# Swapping residues in a minibinder against a Gp49-like protein

The target was a Gp49-like protein (PF05973 family) from Candidatus Woesebacteria.

Target sequence: MGDFEISRAWPNQNLVTQLTNKPMPPINNHYMKWKVIAYESARKEKLVKDFIKSLENETRSKVGRLISLLQIHGNLLRMPYSKKITKDIFELRIRGVDEIRIFYAFGKGKVIYLLHGFKKKSQKTSIREIIIAEKRLKEALDKV

Starting binder sequence: GLTLEEKIRIARILLARYAADYAMLEKAIDKYEREGSEETERLIETLYIKIADLSIPILKLLKEIERDMERERRERGEDR

Predicted complex (target, then binder):
């Protein structure tokens, strides 16, 4: 668990320290993009991709842009677009006419698992949606 | 091409811009959490893009600087 938490220190930290003489904010190494893997069921159902495809065009476009930001920034993506929900589960937040949520988690080797997408119906986070995401994460990690 | 000294000068400029844009991002996020506006949300998205775009040439240039410093170190060692 601690070994899988992602550190975003500069790959050239000694040189950066010499050049700047001050603390630098974190960085992602963009030479190696985060690999985004959308959950598929044991029956090969593309539940997350199908959810995204079901969205209206403008909403789907915004989801795509925010997934691209997630792929680039990884664990450095923050509010308003990302919120930590549990120890392992994060929420990508797409605001608009519909309030879209995509639960995701980090895996080994700069991997992001997209676990569960849904339209938010109320201000309260549904325990049911979190349980779904946690089950799917366990399934994804067990396949490794 | 560029000398090592020129690469270092450019890297300092880009690193300073990166830090400034990141500080602006942090402030914009704080403002959005308090006020929540479309204008502030658009600024945050723009800053995430700017930071990503800056990171690519910075990381490439730092790698070049490391290689140039190693080459000069070897050349000094060979001359001694």
């Amino acid at each position: 668990m601690g070994d899988f938490e992602i550190s975003r220190a500069w790959p050239n930290q000694n040189l950066v320290t010499q050049l700047t003489n001050k603390p630098m904010p974190p960085i992602n190494n963009h030479y190696m993009k985060w690999k985004v893997i959308a959950y598929e069921s044991a029956r090969k159902e593309k539940l997350v991709k199908d959810f995204i495809k079901s969205l209206e065009n403008e909403t789907r476009s915004k989801v795509g842009r925010l997934i691209s930001l997630l792929q680039i920034h990884g664990n450095l993506l923050r509010m308003p677009y990302s919120k930590k929900i549990t120890k392992d589960i994060f929420e990508l937040r797409i605001r608009g006419v519909d309030e879209i949520r995509i639960f995701y988690a980090f895996g080994k080797g700069k991997v992001i698992y997209l676990l569960h997408g849904f339209k938010k119906k109320s201000q309260k986070t549904s325990i049911r949606e979190i349980i779904i995401a946690e089950k799917r994460l366990k399934e994804a990690l067990d396949k490794v | 091409g560029l000398t090592l000294e020129e690469k270092i000068r450019i890297a300092r400029i880009l690193l300073a811009r990166y830090a400034a844009d990141y500080a602006m991002l942090e402030k914009a996020i704080d403002k959005y959490e308090r006020e929540g506006s479309e204008e502030t949300e658009r600024l945050i998205e723009t800053l995430y893009i700017k930071i990503a775009d800056l990171s690519i040439p910075i990381l490439k240039l730092l790698k070049e600087i490391e290689r140039d410093m190693e080459r000069e170190r070897r050349e000094r060692g060979e001359d001694r």

All structures and outcomes described here are computed predictions, and none has been verified by measurement.

## Round 1: A19E + S55H

Binder A19 rested against target M24, and binder S55 against target I27 and H30. Introduced into the starting design, which served as the first reference, the pair produced a predicted loss in binding.

E19 formed a salt bridge with target K22. H55 hydrogen-bonded to the target's N28 backbone but left H30, and binder L59 slipped off target W10. The polar gains perhaps failed to repay the lost packing, and neither swap was kept.

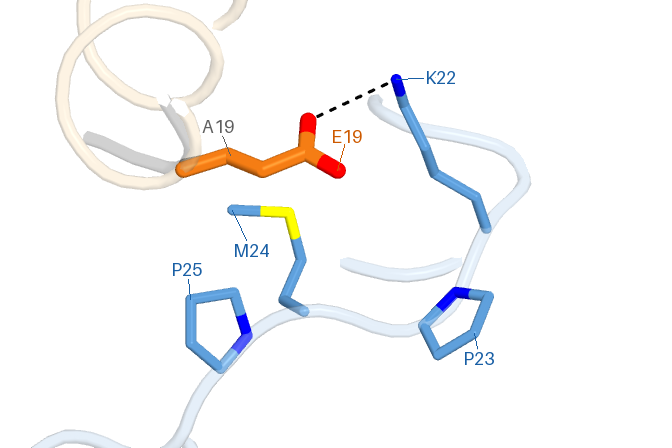
Binder swap A19E near target K22, P23, M24 and P25, with the old side chain gray, the new one orange and target residues blue. Dashes in these pictures mark polar contacts in a single prediction; some don't hold up in repeat predictions, and the text doesn't count them.

## Round 2: R12W + E66I

Binder R12 lay against target L19 and hydrogen-bonded to its backbone, while binder E66 hydrogen-bonded to target N12. With these swaps, the modelled complex seemed more loosely bound.

W12 preserved the arginine's contacts. I66 still touched N12, but its hydrocarbon side chain could not form the hydrogen bond. That loss may have mattered, as may binder M69 leaving target L15. The reference stood.

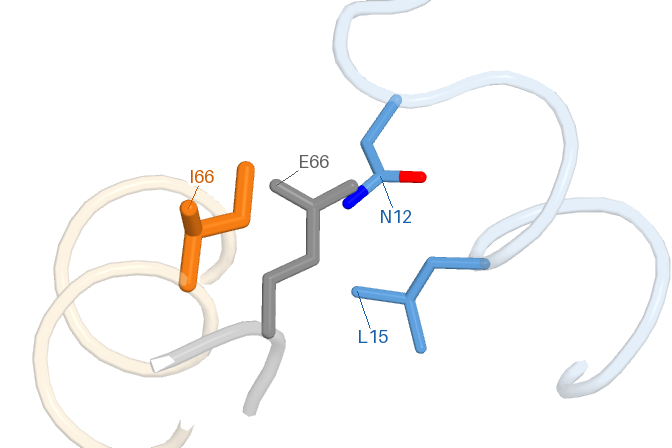
Binder swap E66I beside target N12 and L15.

## Round 3: L15V + Y22R

Binder L15 nestled among target W10, L19, T20 and M24, and binder Y22 covered target P25 and P26. The variant was predicted to be a much weaker binder and was dropped.

It could not be placed reliably on the target, so its contacts were unknown. Shortening the leucine and replacing a ring with a charged chain plausibly eroded the nonpolar packing.

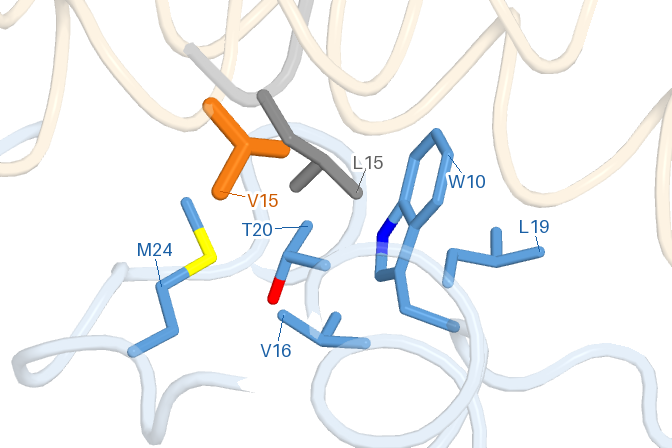
Binder swap L15V with target W10, V16, L19, T20 and M24.

## Round 4: L15F + Y18N + Y48A

Binder L15 occupied the target's patch around W10, and binder Y18 touched target W10, P25 and I27. On the second helix, binder Y48 lay against target H73, L77 and Y81 and hydrogen-bonded to the R78 backbone. The swaps were expected to weaken binding greatly.

No trustworthy arrangement emerged. Removing large rings from both helices was a likely cause, although the phenylalanine's effect could not be separated. All were discarded.

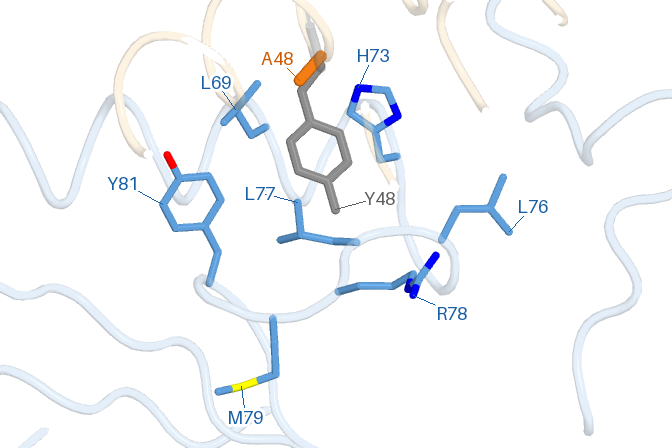
Binder swap Y48A, laid onto the earlier design's pose, with target L69, H73, L76, L77, R78, M79 and Y81.

## Round 5: L15M + E33M + I58E

Binder L15 and I58 both touched target W10, whereas binder E33 only grazed target M79. When the swaps were applied, predicted binding weakened sharply, and the reference stayed.

M33 settled against M79, but M15 lost W10 and E58 found no steady partner. Binder Y18 and L59 also left W10. A carboxylate is a poor substitute for isoleucine beside a tryptophan ring and may have unsettled the patch.

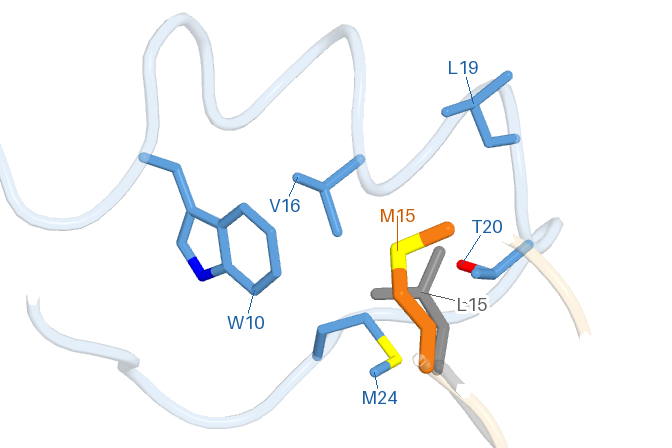
Binder swap L15M with target W10, V16, L19, T20 and M24.

## Round 6: E45R + I49M

Binder E45 formed a salt bridge with target R65, and binder I49 brushed target L69. With both swaps engineered in, the binder was modelled as a looser partner.

R45 leaned on target Y81, while M49 added little. The salt bridge vanished, as did the one between binder E41 and target K62. Placing a positive charge near these basic target residues was probably unfavorable. The pair was set aside.

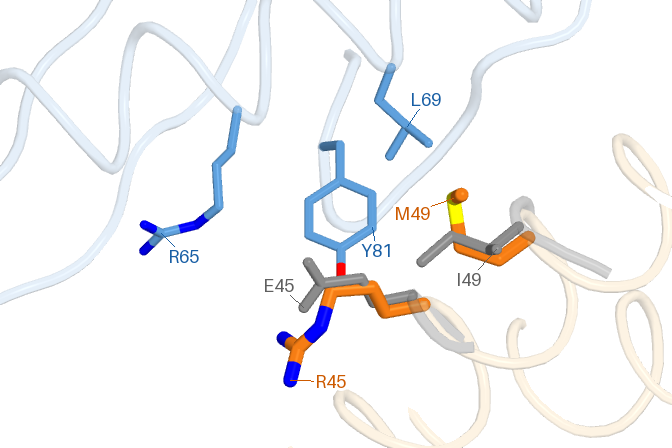
Binder swaps E45R + I49M near target R65, L69 and Y81.

## Round 7: A19G + L59A

Binder A19 met target M24, and binder L59 spanned target W10, P11, I27 and N29. Introduced into the reference, the swaps produced a computed loss in binding and were not retained.

G19 and A59 made only faint contact, and binder L15 lost target W10 and L19. The smaller residues probably left nonpolar surface uncovered, and glycine can also destabilize a helix.

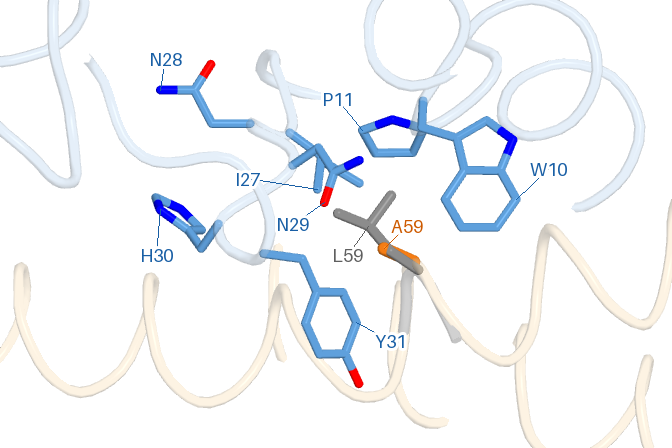
Binder swap L59A with target W10, P11, I27, N28, N29, H30 and Y31.

## Round 8: L15V + I56L

Binder L15 contacted target W10, L19, T20 and M24, while binder I56 skimmed target H30 and Y31. With this pair, the predicted complex seemed more loosely bound, leaving the reference unchanged.

L56 reached Y31, but V15 retained only T20 and M24, apparently too short to span the patch. The decline was milder than in round 3, suggesting that Y22R had added to that loss or that I56L compensated here.

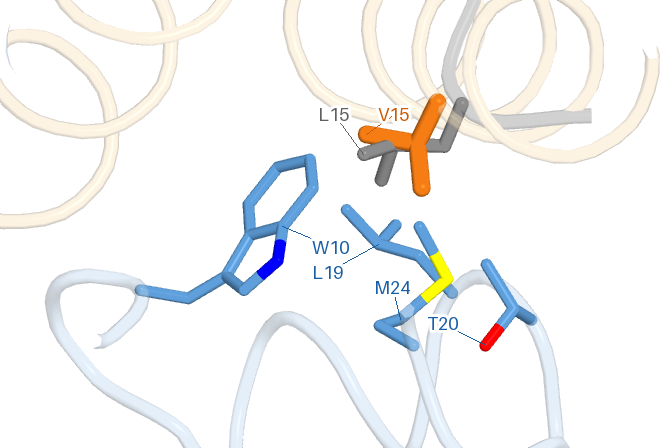
Binder swap L15V with target W10, L19, T20 and M24.

## Round 9: Y48E + I49V

Binder Y48 sat among target H73, L77 and Y81, and binder I49 lay at the fringe of target L69. In the model, the variant was seemingly a far weaker binder.

Its position on the target was too uncertain to assign contacts. Since I49 had touched so little, exchanging a well-packed ring for a charged glutamate was the likelier cause. Neither swap went forward.

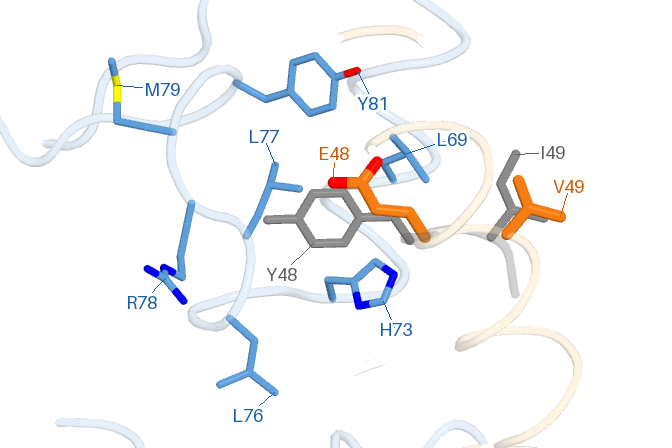
Binder swaps Y48E + I49V, laid onto the earlier design's pose, with target L69, H73, L76, L77, R78, M79 and Y81.

## Round 10: L15Y + A19Y

Binder L15 and A19, one helical turn apart, shared target M24, with L15 also reaching target W10 and L19. The swaps were expected to weaken binding severely and were discarded.

Y15 shifted toward target V16 and P25, and Y19 hydrogen-bonded to the target's P23 backbone. However, binder positions 15, 18, 58 and 59 all lost target W10. The added bulk may have propped the helices away from it.

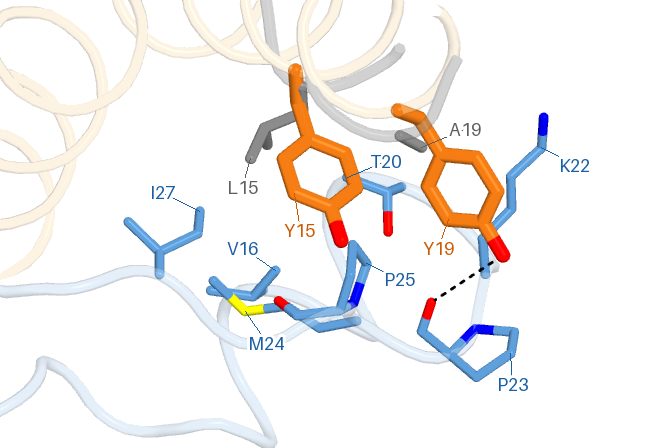
Binder swaps L15Y + A19Y with target V16, T20, K22, P23, M24, P25 and I27.

## Round 11: R12A + A19L

Binder R12 hydrogen-bonded to the target's L19 backbone, and binder A19 touched target M24. When this pair was applied, predicted binding fell steeply.

A12 lost the hydrogen bond, and L19 on the binder met target K22 and P25 instead of M24. Binder L15, Y18 and I58 all left target W10. As with tyrosine, a larger residue at position 19 may have displaced the helix. The reference held.

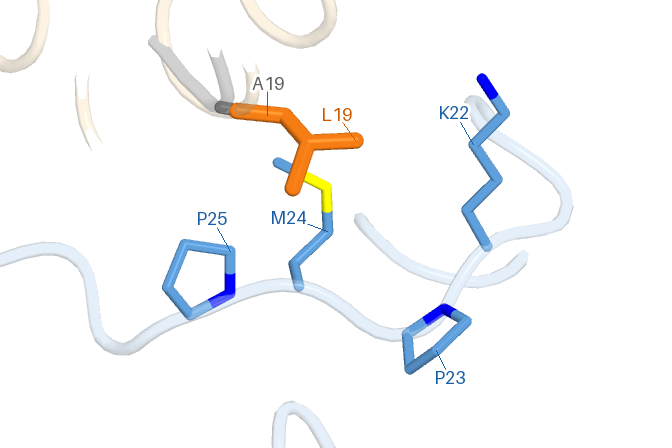
Binder swap A19L near target K22, P23, M24 and P25.

## Round 12: E41D + A52G + I56F

Binder E41 formed a salt bridge with target K62 and contacted target Y81. Binder A52 lightly touched target H30, I72 and H73, and binder I56 target H30 and Y31. With these swaps, the binder was predicted to be a tighter partner, and it became the reference.

D41 kept the salt bridge and added a hydrogen bond to Y81, which binder E45 now engaged too. F56 lay against H30 and Y31, while G52 remained marginal. The shorter acid and broader ring could both have helped, but neither was tested alone.

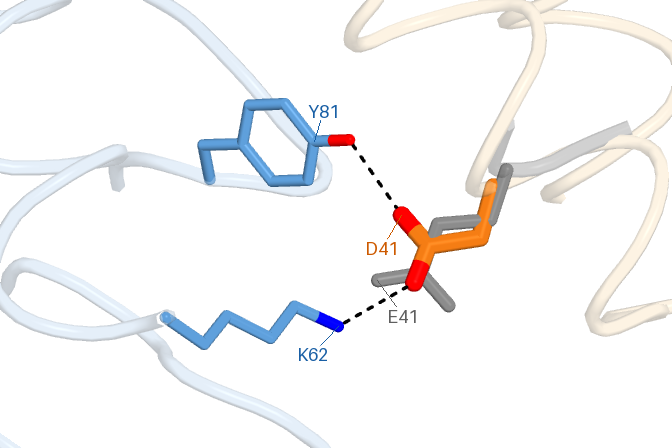
Binder swap E41D with target K62 and Y81.

## Round 13: L15M + Y48N

Binder L15 still filled the target's W10 patch, and binder Y48 now touched target L69 as well as H73, L77 and Y81. Introduced into the new reference, the pair produced a large predicted loss in binding and was dropped.

M15 preserved the leucine's contacts, whereas N48 managed only a hydrogen bond to H73. This pointed to the missing ring, in agreement with rounds 4 and 9.

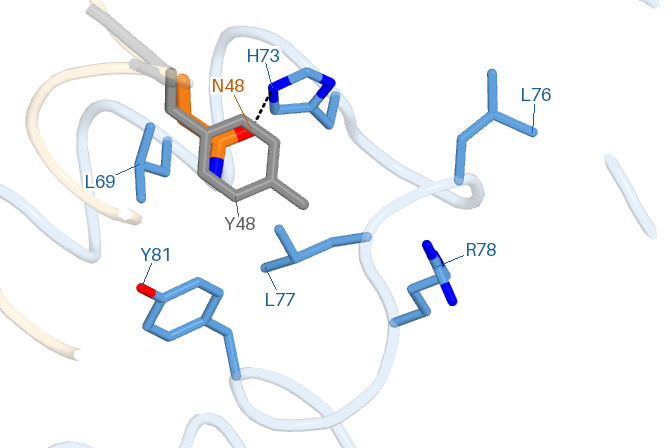
Binder swap Y48N with target L69, H73, L76, L77, R78 and Y81.

## Round 14: R12I + E45S

Binder R12 hydrogen-bonded to the target's L19 backbone, and binder E45 paired with target R65 while touching Y81. With these swaps, the computed complex seemed more loosely bound.

I12 and S45 stayed against L19 and Y81, respectively, but the R12 hydrogen bond and E45 salt bridge disappeared. Binder D41 also lost its bridge to target K62. As in round 6, this basic surface appeared to favor an acid at position 45. The reference was retained.

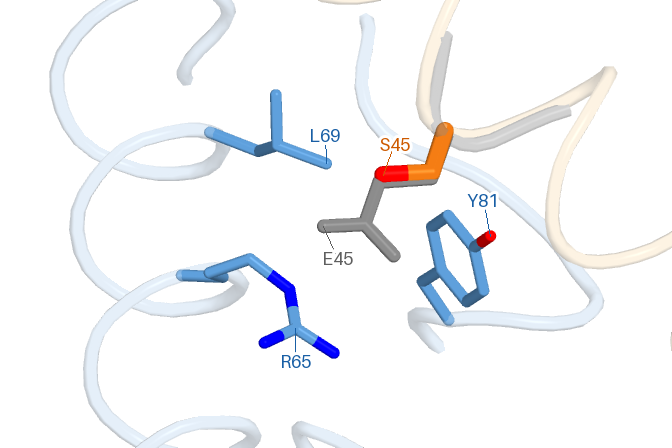
Binder swap E45S near target R65, L69 and Y81.

## Round 15: S55Y + M69W

Binder S55 touched target I27 and H30, and binder M69 touched target L15. The modelled variant was seemingly a stronger binder and replaced the reference.

Y55 stretched across target I27, N28, I72 and H73, hydrogen-bonding to H73. W69 stayed on target L15, while binder F56 lost target H30. The larger rings probably buried more surface, although their shares of the gain were unclear.

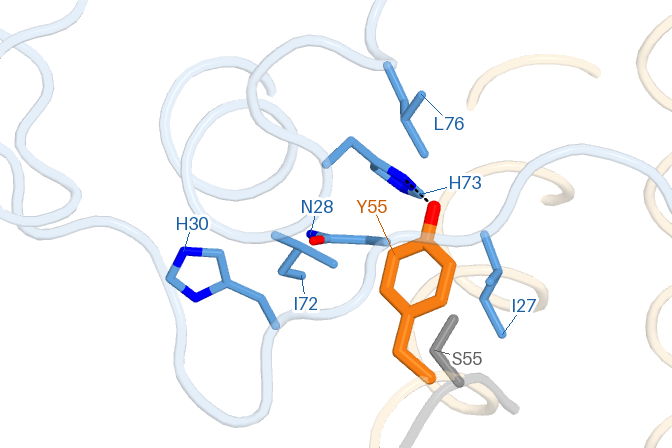
Binder swap S55Y with target I27, N28, H30, I72, H73 and L76.

## Round 16: Y48F + Y55S

Binder Y48 hydrogen-bonded to the target's R78 backbone, and binder Y55 to target H73. The pair was expected to leave binding about as it was, so both tyrosines stayed.

F48 lost the bond to R78 but preserved the packing, suggesting that the ring mattered more than its hydroxyl. S55 hydrogen-bonded to target N28, and binder Y22 and E26 made polar contacts with target R78. Either these changes offset the loss of Y55, or W69 had supplied much of the previous gain.

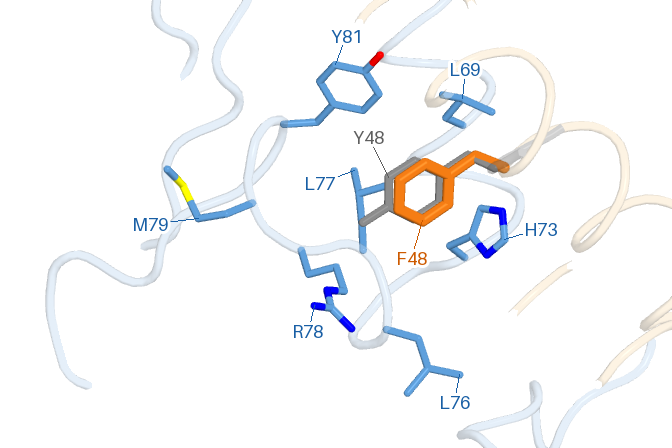
Binder swap Y48F with target L69, H73, L76, L77, R78, M79 and Y81.

## Round 17: I8F + I29M

In the reference, binder I8 only brushed target L19, and binder I29 rested on target R78. When the swaps were applied, predicted binding strengthened, and both were kept.

F8 lay against target I6, W10 and L15, while M29 remained on R78. The binder also shifted: R12 lost its hydrogen bond, and Y18 moved its own from the target's P26 backbone to that of P23. The new nonpolar contacts of F8 were a plausible benefit, but could not be separated from M29 or the repositioning.

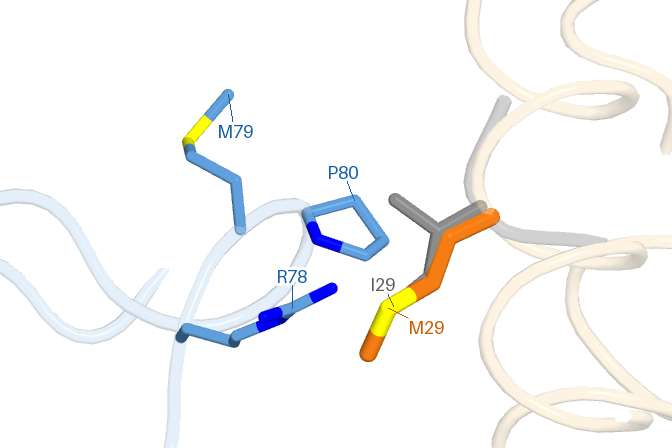
Binder swap I29M near target R78, M79 and P80.

## The resulting design

The best design carried I8F + I29M + E41D + A52G + S55Y + I56F + M69W. It was predicted to bind far better than the starting design, and its interface was modelled with confidence.

Final binder sequence: GLTLEEKFRIARILLARYAADYAMLEKAMDKYEREGSEETDRLIETLYIKIGDLYFPILKLLKEIERDWERERRERGEDR

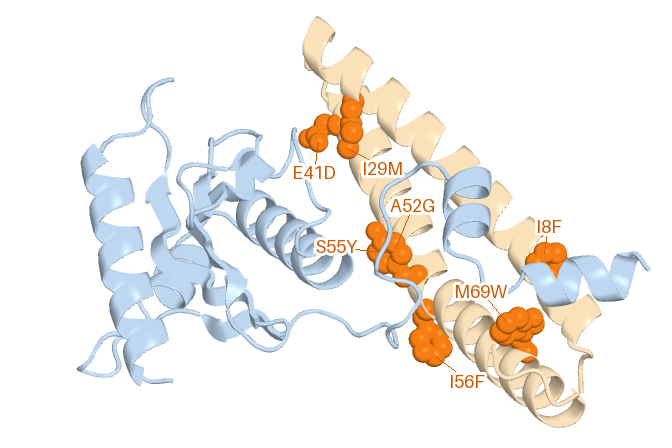
The whole final complex, with the target pale blue, the binder pale orange and side chains that differ from the start as orange spheres.

## What the target wants from a binder

The predictions favor an aromatic ring at binder position 48, among target L69, H73, L77 and Y81. Phenylalanine appeared tolerable, whereas every variant with alanine, glutamate or asparagine there fared far worse. Nearby, they favor acids at binder positions 41 and 45, facing target K62 and R65.

They also favor nonpolar cover for target W10 and the M24 to I27 stretch. In the final model, binder F8, L62, I65 and W69 surrounded W10, while binder L15, Y18, I58 and L59 covered that stretch. Leucine at position 15 and alanine at 19 were never bettered. Rings at positions 8, 55, 56 and 69 accompanied predicted gains, always alongside other swaps.

The changes to avoid, on these predictions, are removing the ring at 48, neutralizing or reversing the charge at 45, placing a charge at 58, shortening 15 or 59, and crowding 15 and 19. New polar contacts did not rescue variants that gave up packing on target W10.